The target was a BLUF domain-containing protein from Alphaproteobacteria, possibly just one domain of a longer chain. The site was a face of β-strands bordered by a helix and loops, with aromatic and aliphatic side chains exposed among polar ones.

The target sequence: MLNYIIYYSFSRSEVSSIELEGILRKARDWNQAHEITGLLIYRFNKMFKRGNFLQIIEGPKNSILLAWERISADPRHHTITVLEDGNFVERNFSAWSMGLKNLDTEMLREVPGFININNDHFWSNPNNLKPTALELLRNFYDMG

The starting nanobody: EVQLVESGGGLVQAGGSLRLSCVASGITISNSMMAWYRQPPGNERDWVATIFKDLKFYADSVKGRFTVSRDNAKNTLYLQMNSLEPEDTATYYCWDFFTGIWGQGTLVTVSS

Folding the sequences together gives this model.
């Protein structure tokens, strides 16, 4: 049985591309070691200079509980809101990946785990992921 | 300038209903994710509900009692609150995810 959580949050400060690379590499290593797959989207609003996270993670119950402790204690974000949690029979993601909106992604293009989610590879496998969860993630990425 | 202005709060008896409004200016809400939060006296802000296009999400404590909606022509977000309980007493804030801006809040007091 696999657990999942979908949440969004506010970044506490503007996150640079170098800082995002660090987040991507560290989170991918930790998530891989704990059998966690999913997608993190960081969206930067250039007009208001504010960033937000939206993430789905899926994995074994104990791993998801440990990940949630790390996420909720992370000082880089606040106003963390869980939109959904629940169970899957099988995974919707083959790995843990990160996508970005409204930032220059040139330096991240070759970093493992970075994904251009305008490509529908993740969205074309709807097995156990609810249609509303897929729609939410896509709409969050495309918003504004 | 982007502004969010809440209204519709007040004193209501337990079991009663209120409808809160949040009028947005300076942005168009139809393409944004918007939410209601509340801050009970002496406590932190708690999430209440989120609307994003046709998707609606609710905190467990308000499911079945509260309904979030919007009128895109009026650029207004609504929260319909039914079967109110004293624990719903709080200042209610609307929030726009696109801008990260909060309204000033509207006080709801539910008496027993």
């Amino acid at each position: 049985m696999l657990n999942y959580i979908i949440y969004y949050s506010f970044s506490r400060s503007e996150v640079s591309s170098i800082e995002l690379e660090g987040i991507l590499r560290k989170a991918r290593d930790w998530n891989q070691a704990h059998e966690i797959t999913g997608l993190l989207i960081y969206r930067f609003n250039k007009m208001f200079k504010r960033g937000n996270f939206l993430q789905i993670i899926e994995g074994p119950k104990n791993s998801i509980l440990l990940a949630w402790e790390r996420i909720s204690a992370d000082p880089r974000h606040h106003t963390i809101t869980v939109l959904e949690d629940g169970n899957f029979v099988e995974r919707n993601f083959s790995a843990w990946s990160m996508g970005l909106k409204n930032l220059d992604t040139e330096m991240l293009r070759e970093v493992p785990g970075f994904i251009n989610i305008n490509n529908d590879h993740f969205w074309s496998n709807p097995n156990n992921l609810k249609p509303t969860a897929l729609e939410l993630l896509r709409n969050f990425y495309d918003m504004g | 300038e982007v502004q969010l202005v809440e209204s519709g709060g007040g004193l209501v008896q337990a079991g009663g209903s209120l409808r809160l409004s949040c009028v947005a200016s300076g942005i168009t809400i139809s393409n944004s994710m918007m939410a209601w939060y509340r801050q009970p006296p002496g406590n932190e802000r708690d999430w209440v509900a989120t609307i994003f296009k046709d998707l609606k999400f609710y905190a467990d404590s308000v499911k079945g009692r509260f309904t979030v909606s919007r009128d895109n022509a009026k650029n207004t977000l609504y929260l319909q609150m039914n079967s109110l309980e004293p624990e719903d007493t709080a200042t209610y804030y609307c929030w726009d995810f696109f801008t990260g801006i909060w309204g000033q809040g509207t006080l709801v007091t539910v008496s027993s």

Residues are numbered sequentially along each chain, with no antibody numbering scheme. Every structure and every statement about binding here came from computation, and none from measurement.

In the starting model, the binder's CDR2 lay against the target helix from T132 to F140 and reached L83 on a strand. CDR3 covered target Y8, F10 and N52 and the loop around F48. From the binder's framework, Y37 hydrogen-bonded to target Y8 and T81, and W47 rested on T81 and L83. This design was the first running best, and each mutant was built on the running best of the moment and compared with it.

With T50L and F57N in CDR2, the binder's predicted affinity fell sharply. Binder T50 had hydrogen-bonded to target Y8 and touched L83, while F57 had lain across L83, E84 and L136. The mutant could not be placed reliably, so there were no new contacts to read. It had given up both a hydroxyl and a ring that covered two leucines, and either loss could have mattered.

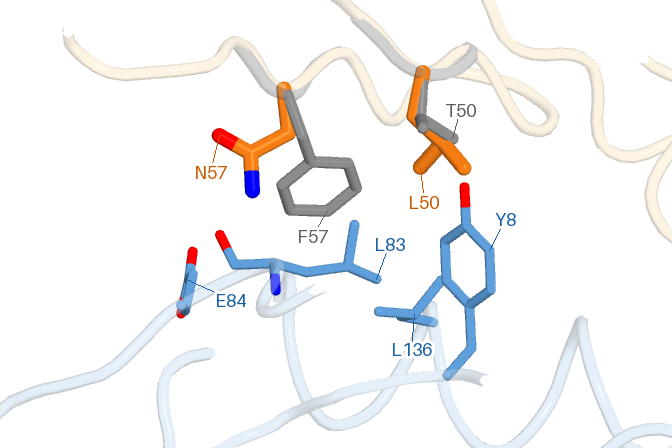
T50L and F57N, overlaid on the earlier pose near target Y8, L83, E84 and L136, with old side chains gray, new ones orange and target residues blue. In every panel, a dashed line is a polar contact in that particular model; the discussion ignores those that don't recur across predictions.

N31H in CDR1 and T99K in CDR3 made the binder stick far less tightly in the prediction. Binder N31 had only grazed target M143, whereas T99 had leaned on F48 and made a backbone hydrogen bond to R50. No trustworthy pose emerged. A lysine so near the target's arginine may have been repelled, but the histidine could not be cleared of blame.

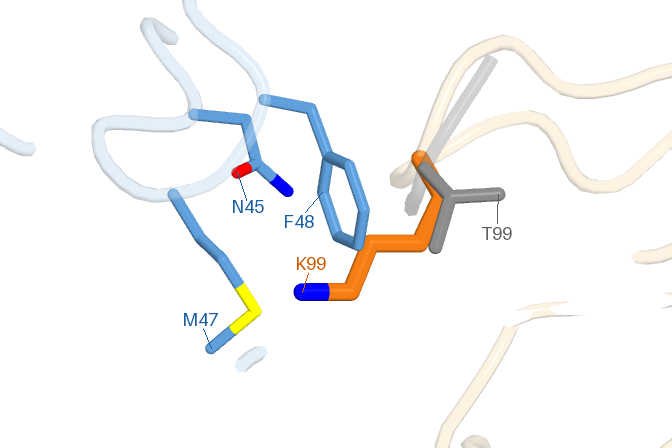
T99K, superimposed on the earlier pose beside target N45, M47 and F48.

The W95R mutant, edited in CDR3, was predicted to bind much worse. The tryptophan had sat against the rings of target Y8 and F10, and with arginine the complex no longer settled into a dependable arrangement. I would infer that a long, charged side chain was costly in this aromatic part of the interface, where it would be hard to keep solvated.

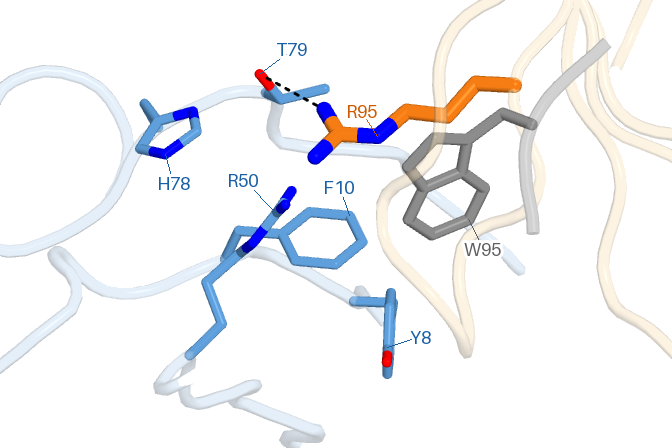
W95R among target Y8, F10, R50, H78 and T79.

When the binder carried F52A and T99I, its computed affinity held about steady. Binder F52 had spread over target L136, N139, F140 and M143, and alanine lost that packing but made a backbone hydrogen bond to N139. I99 stayed against target F48 without the backbone bond to R50. The large ring at 52 seemed less essential than it looked, although the two edits might have offset each other. Neither was kept.

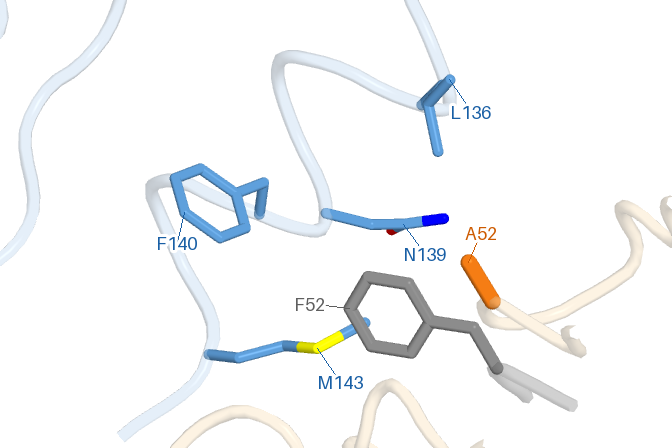
F52A facing target L136, N139, F140 and M143.

F57L on its own loosened the binder's predicted hold. The phenylalanine had spanned target L83, E84 and L136, and the leucine mutant had no convincing pose. Since leucine is also hydrophobic, the position probably needed the reach and flat face of a ring to bridge the target's strand and helix.

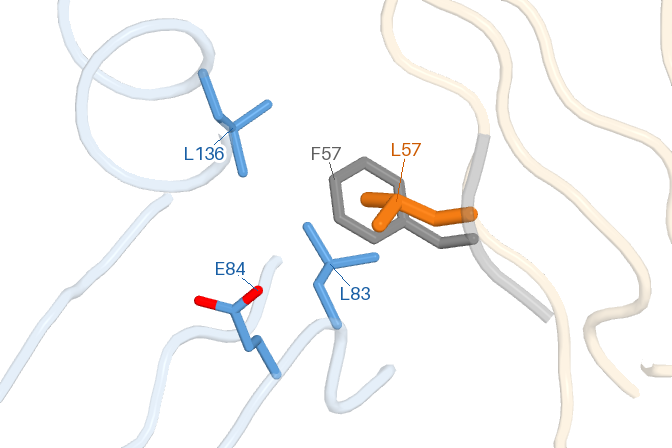
F57L next to target L83, E84 and L136.

The mutant with L55F in CDR2 and F97M in CDR3 was modelled as binding better. Binder F55 met the same target residues as the leucine had: T132, E135 and L136. M97 kept target Y8, N52 and F140, let go of M143 and picked up F10, while binder T50 lost its hydrogen bond to Y8. A flexible methionine may have fitted among the target's rings more easily than a rigid phenyl group, though the gain belonged to the pair. This became the running best, with both edits carried forward.

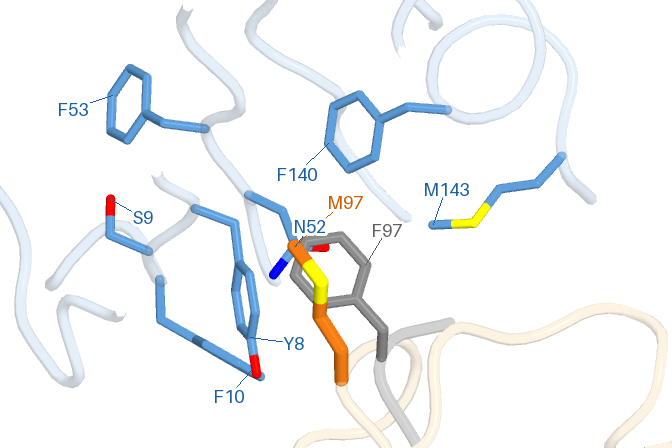
F97M surrounded by target Y8, F10, N52, F140 and M143.

Once F57I and F98L were added, expected affinity dropped steeply. Binder F57 had still been covering target L83, E84 and L136, and F98 had rested on M143. The mutant yielded no credible pose. That agreed with the earlier replacements of the ring at 57, but left the share of F98L unknown.

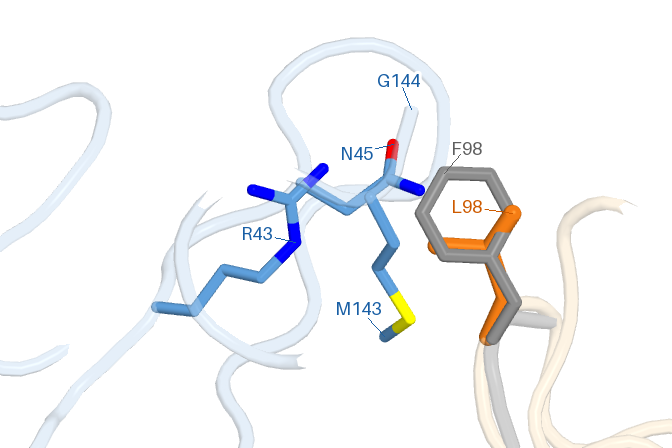
F98L, laid over the earlier pose near target R43, N45, M143 and G144.

G100D, in CDR3, made the modelled binder stick less tightly. The glycine had only brushed target F10 and R50. Aspartate pressed against both and formed a salt bridge with R50, while neighbouring binder T99 lost its backbone hydrogen bond to that arginine. The contacts alone did not account for the decline. Perhaps, in this setting, the ion pair failed to repay the cost of desolvating a carboxylate and restricting the loop.

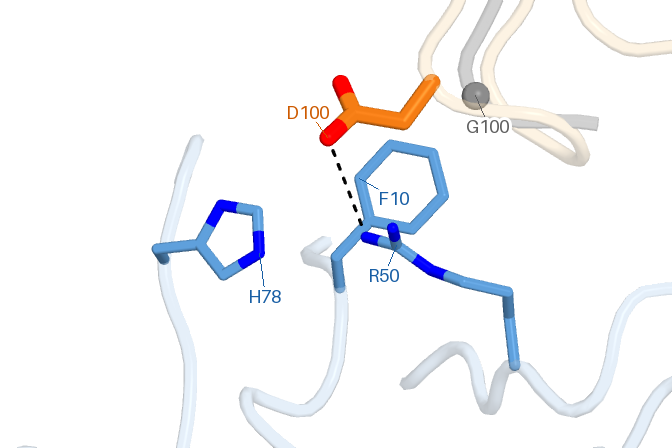
G100D with target F10, R50 and H78.

The M97G and G100E mutant bound worse in the calculation. Binder M97 had filled the space among target Y8, F10, N52 and F140, whereas glycine made only glancing contact with F10 and N52. E100 lay against target F10 and R50, with a salt bridge to R50 and a hydrogen bond to H78. The likeliest reading was that new polar contacts at the edge could not make up for a hole in the middle.

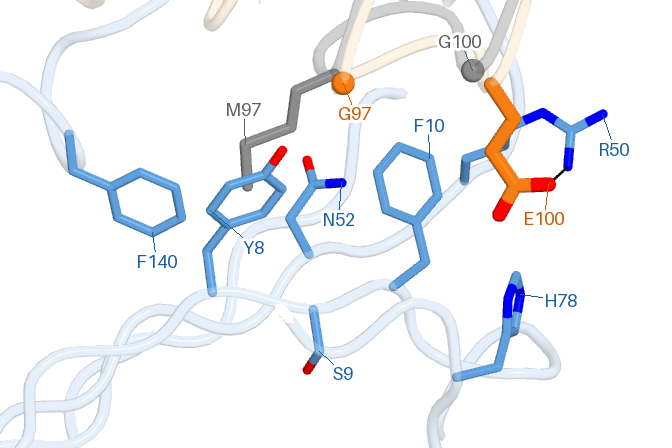
M97G and G100E near target Y8, F10, R50, N52, H78 and F140.

With T99L, predicted affinity stayed roughly where it was. Like the threonine, leucine touched target F48 and kept the backbone hydrogen bond to R50, a bond that asks for no particular side chain. Elsewhere, binder V2 came away from target F48 and W95 from Y8. The position appeared tolerant of uncharged side chains of moderate size, and the running best kept its threonine.

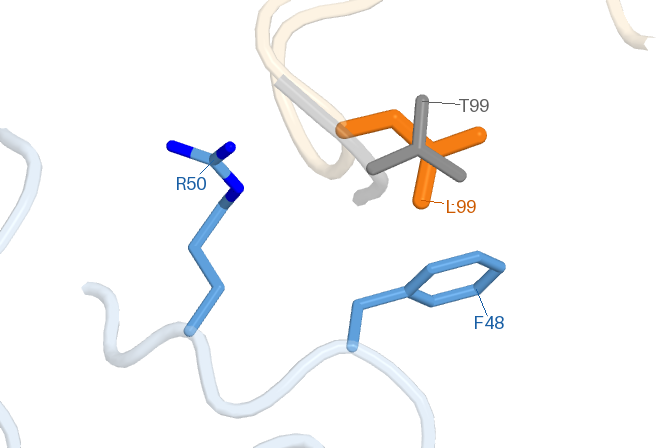
T99L beside target F48 and R50.

Together, M97N and F98L weakened the computed binding. Of the methionine's partners on the target, Y8, F10, N52 and F140, asparagine retained only Y8. Binder L98 traded the phenylalanine's packing on target M143 for light touches on R43, N45, F48, M143 and G144. A short, polar amide was presumably a poor filler for an aromatic hollow, although the leucine may have contributed too.

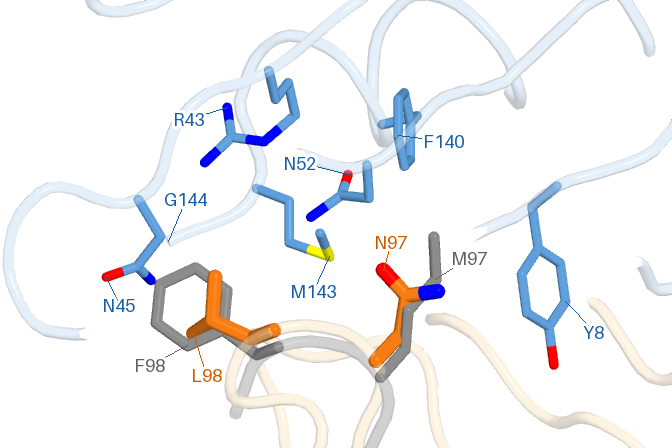
M97N and F98L amid target Y8, R43, N45, N52, F140, M143 and G144.

The F52L mutant was expected to bind about as well as the running best. Leucine covered the same target residues as the ring: L136, N139, F140 and M143. Binder N31 gained a main-chain hydrogen bond with target G144, and binder M33 gained contact with F140, to no net benefit. As the alanine had suggested, this stretch of helix did not seem to need an aromatic partner. F52 stayed.

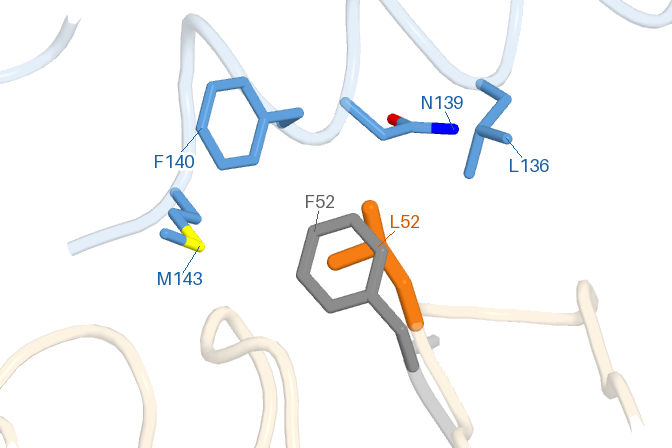
F52L against target L136, N139, F140 and M143.

On adding G100Y, the binder's modelled affinity was little changed. Where glycine had scarcely reached the target, tyrosine lay against F10, N45, F48, R50 and N52, and hydrogen-bonded to N52 and the backbone of R50. However, binder V2 left target F48, binder T50 left L83, and T99 lost its backbone bond to R50. The ring apparently bought its contacts at the expense of others, and it was not retained.

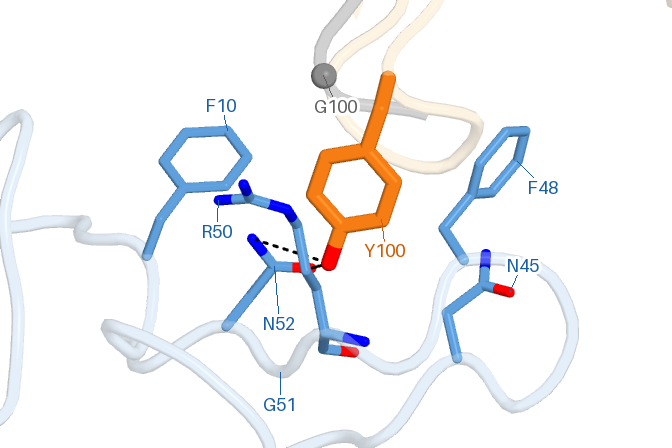
G100Y alongside target F10, N45, F48, R50 and N52.

T50V and F55K left the binder clinging far less tightly, by prediction. V50 touched target L83 just as the threonine had. K55 formed a salt bridge with target E135 but abandoned the packing on T132, E135 and L136, and binder W95 lost contact with Y8. An exposed ion pair was probably poor compensation for uncovering the helix, though the missing hydroxyl at 50 could also have counted.

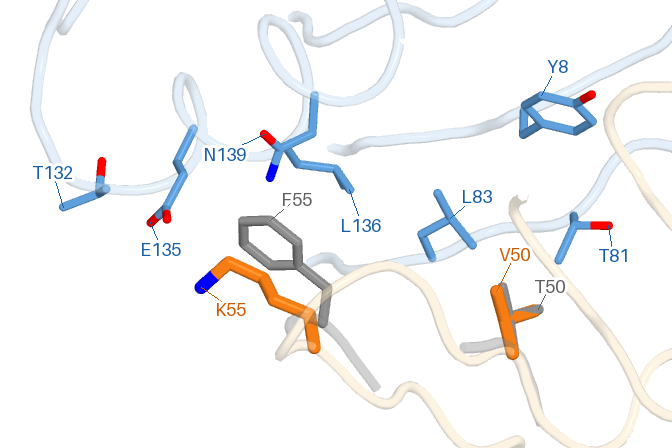
T50V and F55K near target Y8, T81, L83, T132, E135 and L136.

The M97P mutant was computed to bind far worse. Proline kept target Y8 and made a backbone hydrogen bond to N52, and binder Y37 gained contact with T79, but the methionine's packing on F10, N52 and F140 was gone. This single edit supported the idea that 97 needed a long or bulky nonpolar side chain. Proline may also have forced CDR3 into an awkward shape.

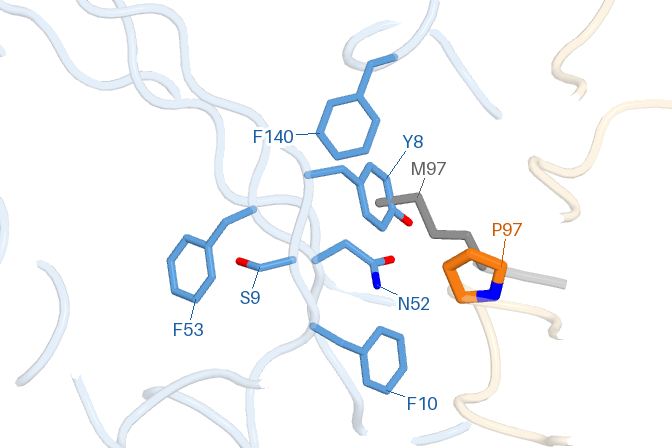
M97P with target Y8, F10, N52 and F140.

When the binder took W95T, its predicted affinity rose. The tryptophan had been touching target Y8, F10 and T79, and threonine merely skimmed F10. Around it, binder Y37 gained a hydrogen bond to target Y8 and contact with T79, and M33 reached F140, although T99 lost its backbone bond to R50. The indole may have been crowding its neighbours, so that a small, neutral residue let them seat better where a long, charged arginine had not. This mutant became the running best.

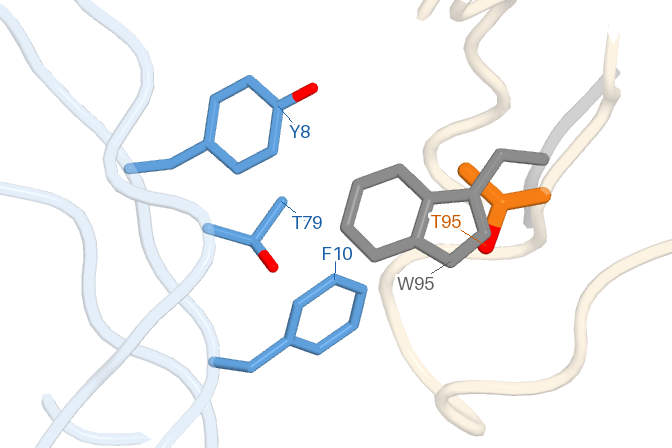
W95T beside target Y8, F10 and T79.

F55L and G100D made the binder stick more tightly in the model. The restored leucine covered target T132, E135 and L136, as the phenylalanine had. D100 replaced the glycine's faint touch on target F10 with packing on F10 and R50 and a salt bridge to R50. Binder M97 regained contact with target F140, while K53 lost a hydrogen bond to N139. G100D had been unfavorable before, so the smaller residue at 95 may have changed its setting, or the leucine may have supplied the gain. Both edits were kept.

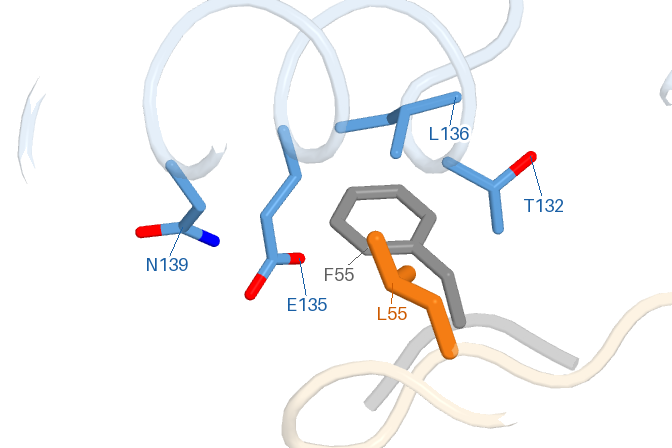
F55L against target T132, E135, L136 and N139.

That mutant was the best design overall. It differed from the start by W95T, F97M and G100D, had a confidently modelled interface, and was predicted to bind far better.

Its sequence: EVQLVESGGGLVQAGGSLRLSCVASGITISNSMMAWYRQPPGNERDWVATIFKDLKFYADSVKGRFTVSRDNAKNTLYLQMNSLEPEDTATYYCTDMFTDIWGQGTLVTVSS

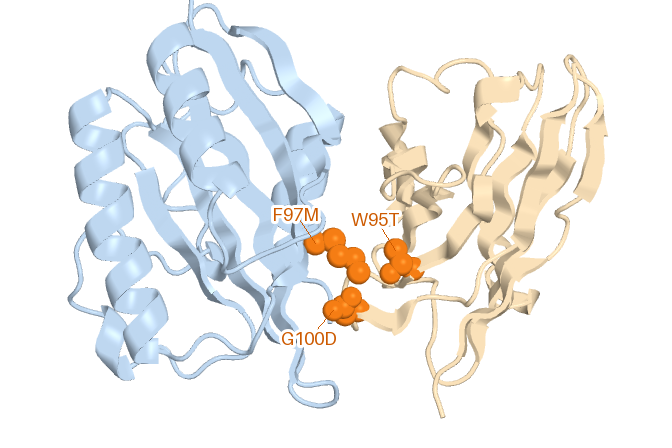
The final complex, with the target pale blue, the binder pale orange and the side chains that differ from the start as orange spheres.

For this target, the predictions favored filling the hollow among Y8, F10, N52 and F140 with a sizeable hydrophobic side chain at binder 97, methionine in the best design, and keeping binder 95 small and neutral. They favored phenylalanine at binder 57 across target L83 and L136, and leucine or phenylalanine at 55 on the helix. Binder Y37 and T50 supplied hydroxyls to target Y8 in the final model, while W47 covered T81 and L83 and F98 lay on R43, F140 and M143, although none of these was tested alone. Binder 52 and 99 tolerated aliphatic replacements. Aspartate at 100 paired with target R50, but was favored only alongside T95 and L55. The predictions argued against arginine at 95, proline at 97 and losing the ring at 57. Less certainly, since they came with other edits, they disfavored glycine or asparagine at 97 and lysine at 55 or 99.